Student: What is the starting design, and how does it sit on its target?

Tutor: It is a nanobody against an HPr domain-containing protein from Eubacteriales. Every structure and outcome here is computed, and none comes from an experiment.

Student: The target sequence, possibly one domain of the protein, is: MHKLKICFRQPEDITEFVDIVNQFEYDVDLKSGKNIVDAKSLLGVIAISKADGVELVIHSDECQELLDRLQSYARDRKIA

The starting nanobody is: QVQLVESGGGLVQAGGSLRLSCAASGFTSDELLVRWYRQAPGKEREWVAAIFWLIGSTYYADSVKGRFTISRDNAKNTVYLQMNSLKPEDTAVYYCNVREFRGGRLINDYWGQGTQVTVSA

A model of the two together, with the target as the first chain:
Amino acid sequence: MHKLKICFRQPEDITEFVDIVNQFEYDVDLKSGKNIVDAKSLLGVIAISKADGVELVIHSDECQELLDRLQSYARDRKIA
Amino acid sequence: QVQLVESGGGLVQAGGSLRLSCAASGFTSDELLVRWYRQAPGKEREWVAAIFWLIGSTYYADSVKGRFTISRDNAKNTVYLQMNSLKPEDTAVYYCNVREFRGGRLINDYWGQGTQVTVSA
């Protein structure tokens, strides 16, 4: 199980995140305080996306490809 | 069959207002991200505003924040862009874009034909 902080600044950050996560079979959640949503649910992610301190929770020991995909998206956004 | 029809463009003096409409039909999902883009002659297409249809969360480019408001009318299946305090720099063809999702996955990406907005000094 892996945890990391995540920030959504543009609507494309949300939709791309959900699209990326949906390409993996293991469970992925977003948490903010006591609120938890399925990260594969677009509506759930939209609802939690404006909260402070959003945390990604990956329920797999072998999730490096997901992490690489998310990090690559974040790097591309920094360049733009 | 999906159709996007923009309307409400025209000629307006600086400081004036216009309301653009994007009428959408034929979608099979309520998971929609509706965006407005604009393109001035010789320039790249520029994102302006967005709304998530069901939740209603809105987003704006810095250049229009405080002047433009995106909204929706569920009964008419229409998204509006209210443009206030218009400047000559807002002159462009405005495009409605809809991304349709099902189960969180992108299934369609549609563009309208565009509507011209001209702001005279």
């Amino acid at each position: 199980m892996h945890k990391l902080k995540i920030c959504f600044r543009q609507p494309e950050d949300i939709t791309e995140f959900v699209d990326i996560v949906n390409q993996f079979e293991y469970d992925v959640d977003l948490k903010s305080g006591k609120n938890i949503v399925d990260a594969k649910s677009l509506l759930g992610v939209i609802a939690i996306s404006k909260a402070d301190g959003v945390e990604l929770v990956i329920h797999s020991d072998e999730c490096q490809e997901l992490l690489d995909r998310l990090q690559s998206y974040a790097r591309d956004r920094k360049i733009a | 069959q999906v159709q996007l029809v923009e309307s409400g463009g025209g000629l307006v003096q600086a400081g004036g207002s216009l309301r653009l409409s994007c009428a959408a039909s034929g979608f099979t999902s309520d998971e929609l991200l509706v965006r407005w883009y604009r393109q001035a002659p010789g320039k790249e297409r520029e994102w302006v505003a967005a709304i998530f249809w069901l939740i209603g969360s809105t987003y704006y480019a810095d250049s229009v924040k405080g002047r433009f408001t995106i909204s929706r009318d569920n009964a008419k299946n229409t998204v509006y862009l209210q443009m206030n305090s218009l400047k000559p720099e807002d002159t462009a063809v405005y495009y409605c874009n809809v991304r349709e999702f099902r189960g969180g996955r992108l299934i369609n990406d549609y563009w309208g034909q565009g509507t011209q907005v001209t702001v005279s000094a």

Tutor: Numbering runs sequentially along each chain, without an antibody scheme. The nanobody lies against a mostly helical surface. Its Leu33, Trp47, Ala50, Phe52 and Tyr59 gather around target Pro11, while Leu54 and Ile55 in CDR2 rest on target Leu43 and Ile46. In CDR3, Phe101 covers target Thr15 and Leu42. Binder Arg35 and Arg105 form salt bridges with target Glu12 and Asp19, respectively.

Student: What happens with E31D and R105H?

Tutor: The pair is predicted to weaken binding. Glu31 in CDR1 only grazes target Leu42, but Arg105 has its salt bridge and a hydrogen bond to the backbone of target Asn22. The candidate has no reliable pose. Histidine is shorter and mostly uncharged, so it may serve Asp19 poorly, though the two effects cannot be separated.

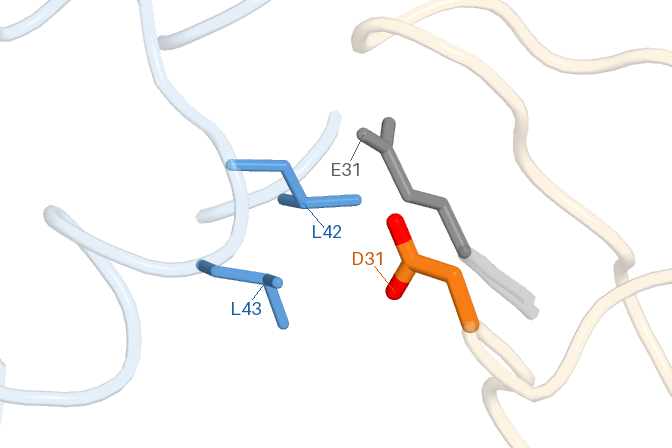
E31D near target Leu42 and Leu43, with the old side chain gray, the new one orange and target residues blue. Throughout, dashed lines are the polar contacts of just the one model drawn; the text goes by what most predictions agree on, which may be fewer bonds.

Student: How about L54I with S57M, in CDR2?

Tutor: This candidate comes out ahead in the prediction and becomes the working design. Ile54 rests on target Leu43 as leucine did, and binder Ile55 now joins it. Ser57 scarcely reached target Ile46, whereas Met57 lies against both Ile46 and Lys50. A longer nonpolar side chain plausibly covers that patch better, but neither substitution appears alone.

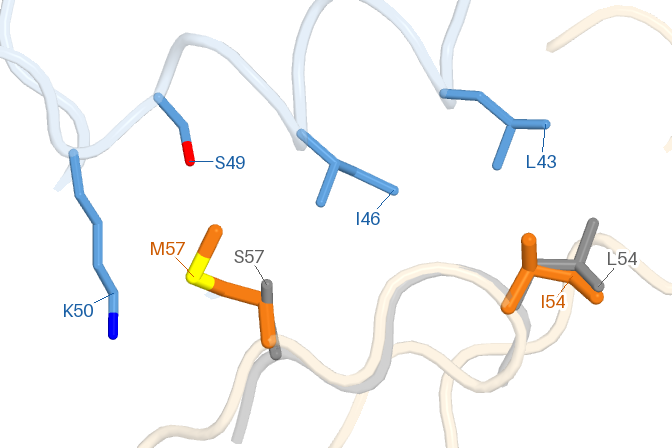
S57M and L54I beside target Leu43, Ile46, Ser49 and Lys50.

Student: And D30S together with G104N?

Tutor: They are predicted to destabilize the complex. Asp30 in CDR1 has no steady contact, and Gly104 in CDR3 brushes target Val18, Asp19, Asn22 and Leu42. With no dependable pose for the candidate, the contacts cannot explain the loss.

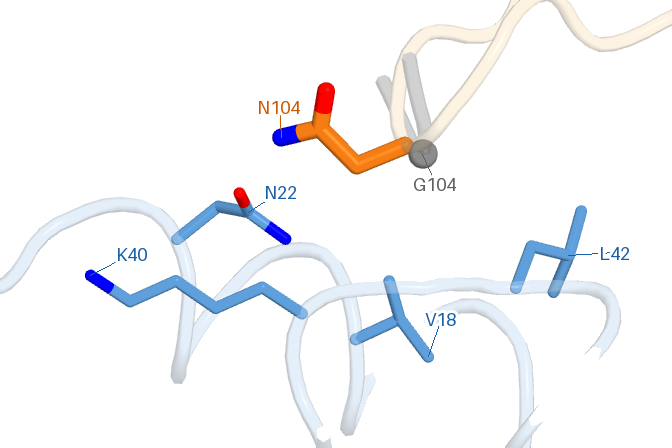
G104N near target Val18, Asn22, Lys40 and Leu42.

Student: What does L106R do in CDR3?

Tutor: It comes out far behind in the prediction. Leu106 has no lasting contact with the target, yet arginine leaves the pose uncertain. An effect on the loop's shape is possible, but that is conjecture.

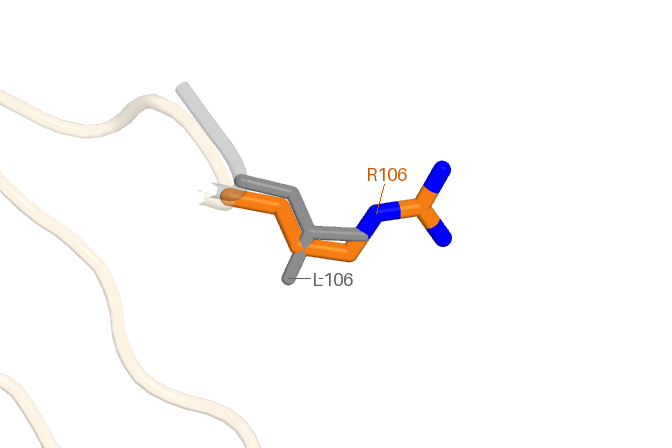
L106R, with no target residue close enough to be drawn.

Student: And R99K combined with L106R?

Tutor: Binding is predicted to weaken greatly. Arg99 in CDR3 only skims target Glu12, and again no clear pose emerges. L106R alone causes a large loss, so this says little about lysine.

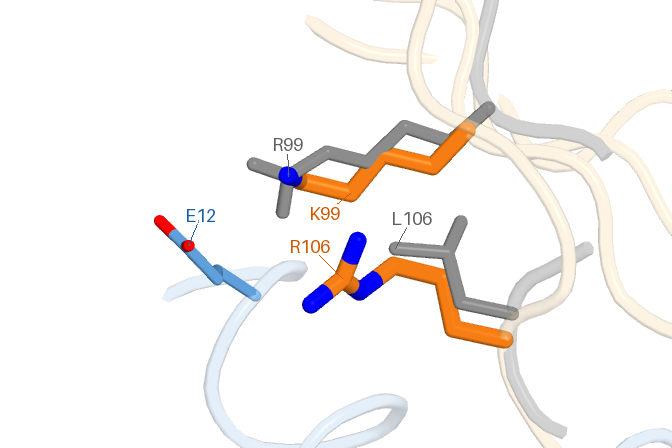
R99K and L106R, with target Glu12.

Student: What about F101L?

Tutor: It is predicted to strengthen binding greatly, and it joins the working design. Phe101 touched target Thr15 and Leu42, while Leu101 keeps only Thr15. However, binder Leu33 gains packing on target Glu12 and Thr15, and framework Trp47 gains it on Pro11. The smaller side chain may let the surrounding surface settle closer.

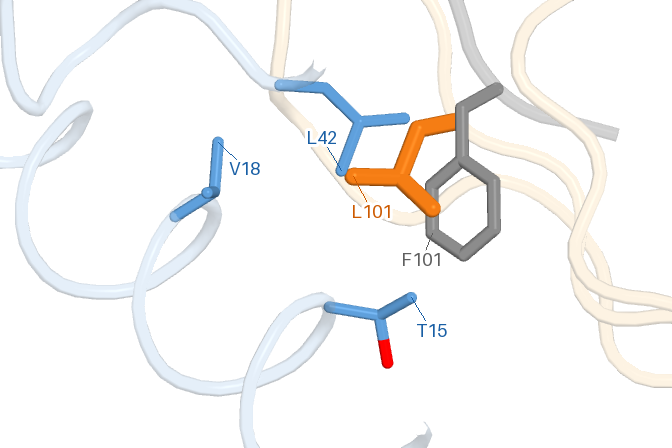
F101L beside target Thr15, Val18 and Leu42.

Student: How does R35I with G104N fare?

Tutor: The pair is predicted to stabilize the complex, and both are carried forward. Ile35 in CDR1 trades the salt bridge with target Glu12 for packing against it. Gly104 had backbone hydrogen bonds to target Asp19 and Asn22. Asn104 keeps the one to Asn22, nestles against Lys40 and Ser41, and hydrogen-bonds to the backbone of Leu42.

Nearby contacts shift too: binder Phe52 gains target Leu42 but loses Pro11, and binder Tyr59 gains Ile14. Since G104N came out behind with D30S, its effect may depend on its surroundings, or R35I may supply the gain.

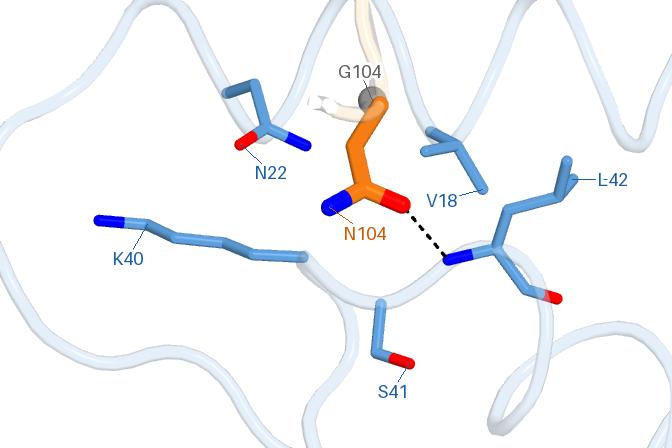
G104N among target Val18, Asn22, Lys40, Ser41 and Leu42.

Student: What does L106R do to this working design?

Tutor: The prediction puts it far behind. Leu106 now lies against target Asp19 and hydrogen-bonds to it through the backbone, and arginine preserves both contacts. Elsewhere, binder Arg99 loses a salt bridge with target Glu16, and Asn104 slips off target Lys40. That suggests a disturbed CDR3, despite the seemingly suitable positive charge near Asp19.

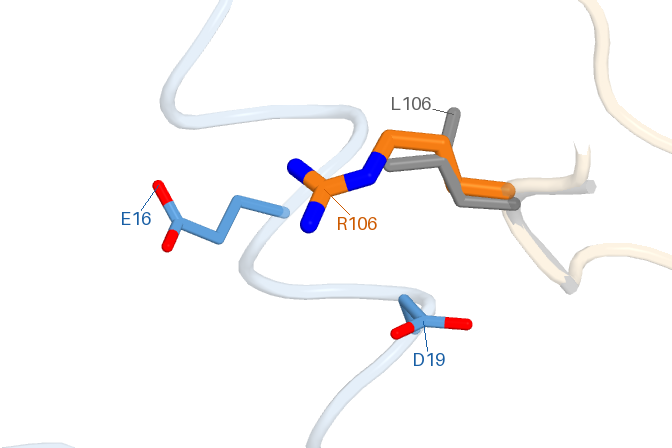
L106R near target Glu16 and Asp19.

Student: And R102V alongside L106R?

Tutor: Together they are predicted to destabilize the complex greatly. Neither residue at CDR3 position 102 holds a target contact. Arg106 keeps only the backbone bond to target Asp19, and binder Ile107 gains packing on Thr15, Glu16 and Asp19. Meanwhile, Asn104 loses target Lys40, Ser41 and Leu42. The loop appears to rearrange, and valine offers no rescue.

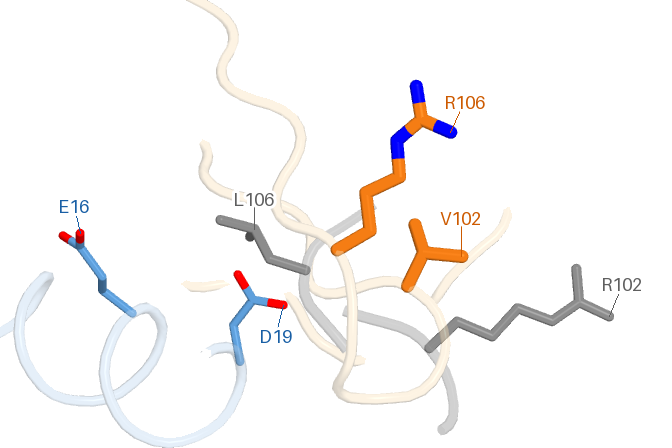
L106R and R102V, with target Glu16 and Asp19.

Student: What about R99K alone?

Tutor: Predicted binding is essentially unchanged, so the working design keeps arginine. Lys99 still leans on target Glu12 but lacks the salt bridge with Glu16. That bridge seems dispensable, so its loss probably does not account for the L106R result.

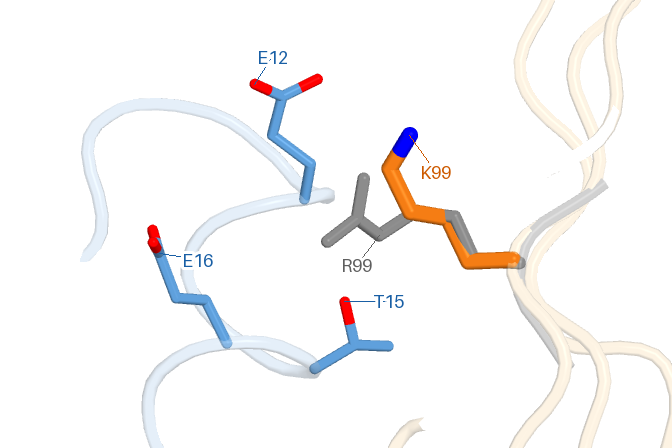
R99K beside target Glu12, Thr15 and Glu16.

Student: And D30S with R99K?

Tutor: This candidate comes out about level in the prediction and is not kept. Lys99 behaves as before, and neither Asp30 nor Ser30 engages the target steadily. Serine therefore looks tolerated in this design.

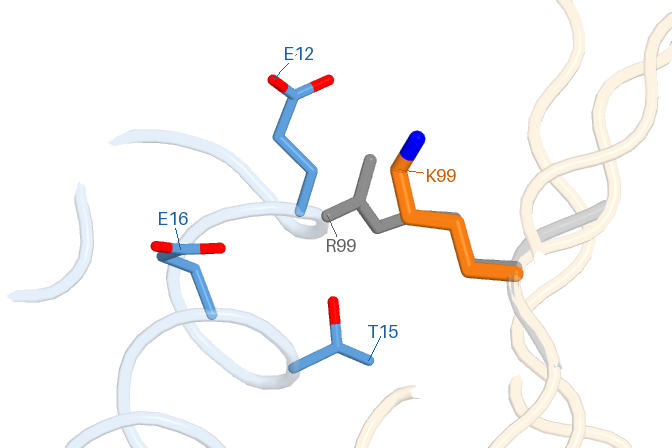
R99K with target Glu12, Thr15 and Glu16.

Student: How does Y59E do in CDR2?

Tutor: It is predicted to weaken binding. Tyr59 spans target Pro11, Ile14 and Lys50 and hydrogen-bonds to Ser49, whereas glutamate just brushes Lys50. Binder Thr58 also loses its backbone bond to Lys50, and Phe52 loses target Thr15 and Leu42. An opposite charge near lysine apparently cannot replace the ring's broad surface.

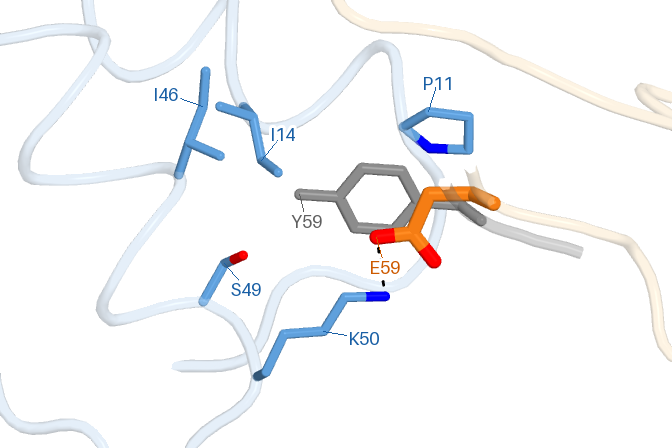
Y59E near target Pro11, Ile14, Ile46, Ser49 and Lys50.

Student: What of L33D and L106E?

Tutor: They come out far behind in the prediction. Leu33 in CDR1 covers target Pro11 and Thr15, and Leu106 sits on Asp19. The candidate has no trustworthy pose. Both substitutions put negative charge near an acidic helix in place of nonpolar packing, so either could be responsible.

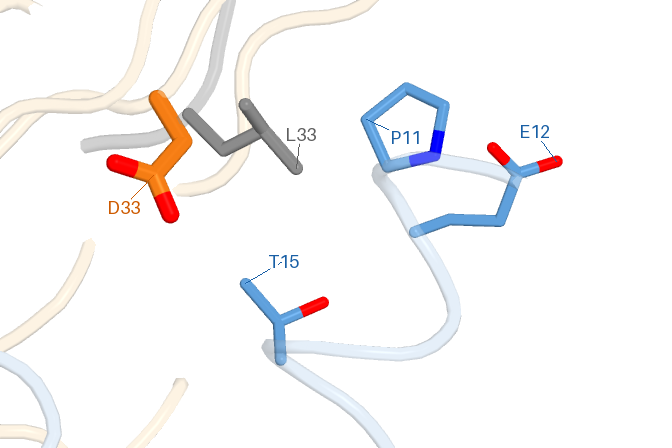
L33D, laid onto the working design's pose, beside target Pro11, Glu12 and Thr15.

Student: And N104T?

Tutor: Threonine is predicted to destabilize the complex. It rests on target Val18, giving up asparagine's contacts with Asn22, Lys40, Ser41 and Leu42. Binder Ile55 gains target Leu43, but binder Glu31 and Phe52 lose Leu42. The shorter, branched side chain probably cannot reach where the amide does.

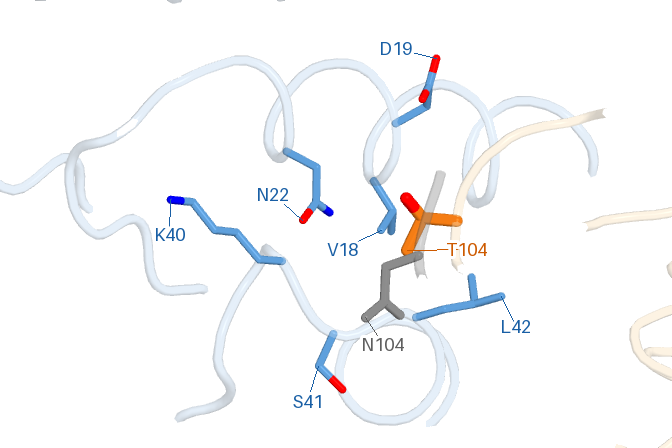
N104T among target Val18, Asp19, Asn22, Lys40, Ser41 and Leu42.

Student: What happens with F52Q and I54L?

Tutor: The prediction is for much weaker binding. Phe52 bridges target Ile14, Thr15, Leu42 and Ile46, while Ile54 touches Leu43. The candidate lacks a convincing pose. Leucine at 54 reached Leu43 in the starting design, so polar glutamine on this hydrophobic patch is the likelier cause, though it is not isolated.

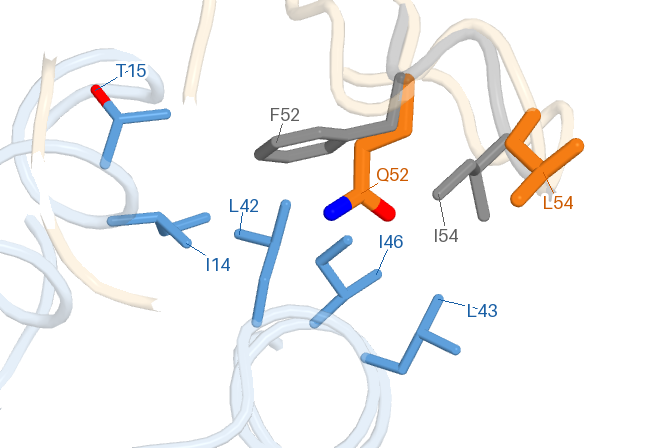
F52Q and I54L, laid onto the working design's pose, with target Ile14, Thr15, Leu42, Leu43 and Ile46.

Student: How about Y59D with R99Y?

Tutor: That candidate falls far behind in the prediction. It removes Tyr59's ring and the Arg99 side chain that meets target Glu12 and Glu16, and no settled pose results. Aspartate plausibly shares glutamate's shortcoming at 59, but tyrosine at 99 may contribute.

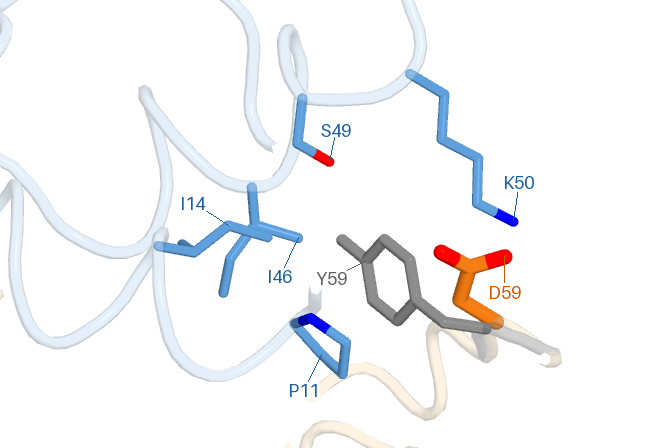
Y59D, laid onto the working design's pose, near target Pro11, Ile14, Ile46, Ser49 and Lys50.

Student: And Y59G?

Tutor: It is predicted to weaken binding greatly. Gly59 holds no target contact, and binder Phe52 and Thr58 lose the same contacts as with glutamate. Since glycine adds no charge, the missing tyrosine side chain looks like the common problem.

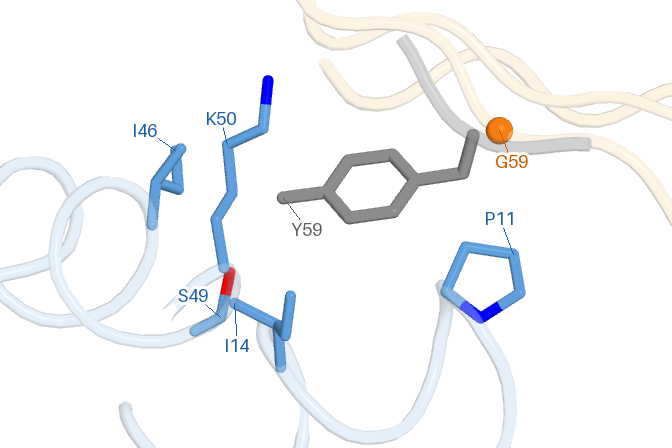
Y59G near target Pro11, Ile14, Ile46, Ser49 and Lys50.

Student: Which design is best overall?

Tutor: The one carrying R35I, L54I, S57M, F101L and G104N. It comes out far ahead of the start in the prediction, and its interface is modelled with confidence.

Its sequence is: QVQLVESGGGLVQAGGSLRLSCAASGFTSDELLVIWYRQAPGKEREWVAAIFWIIGMTYYADSVKGRFTISRDNAKNTVYLQMNSLKPEDTAVYYCNVRELRGNRLINDYWGQGTQVTVSA

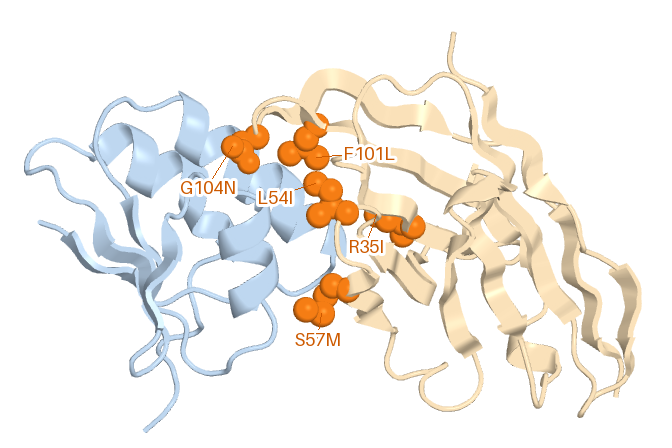
The whole final complex, with the target pale blue, the binder pale orange and side chains that differ from the start as orange spheres.

Student: So what does this target want from a binder?

Tutor: The predictions favor nonpolar cover over target Pro11, Ile14, Thr15, Leu42, Leu43 and Ile46. On the binder, single substitutions support tyrosine at 59, leucine over phenylalanine at 101, asparagine over threonine at 104, and leucine over arginine at 106. Paired substitutions suggest, less firmly, an aromatic ring at 52, aliphatic side chains at 33, 35 and 54, methionine at 57, and arginine at 105 facing target Asp19. Position 99 accepts arginine or lysine.

The predictions disfavor removing the ring at 59, placing arginine at 106 and, more tentatively, putting polar or acidic residues at 33 or 52. Close fit appears to matter more here than adding a charge merely because an opposite one lies nearby.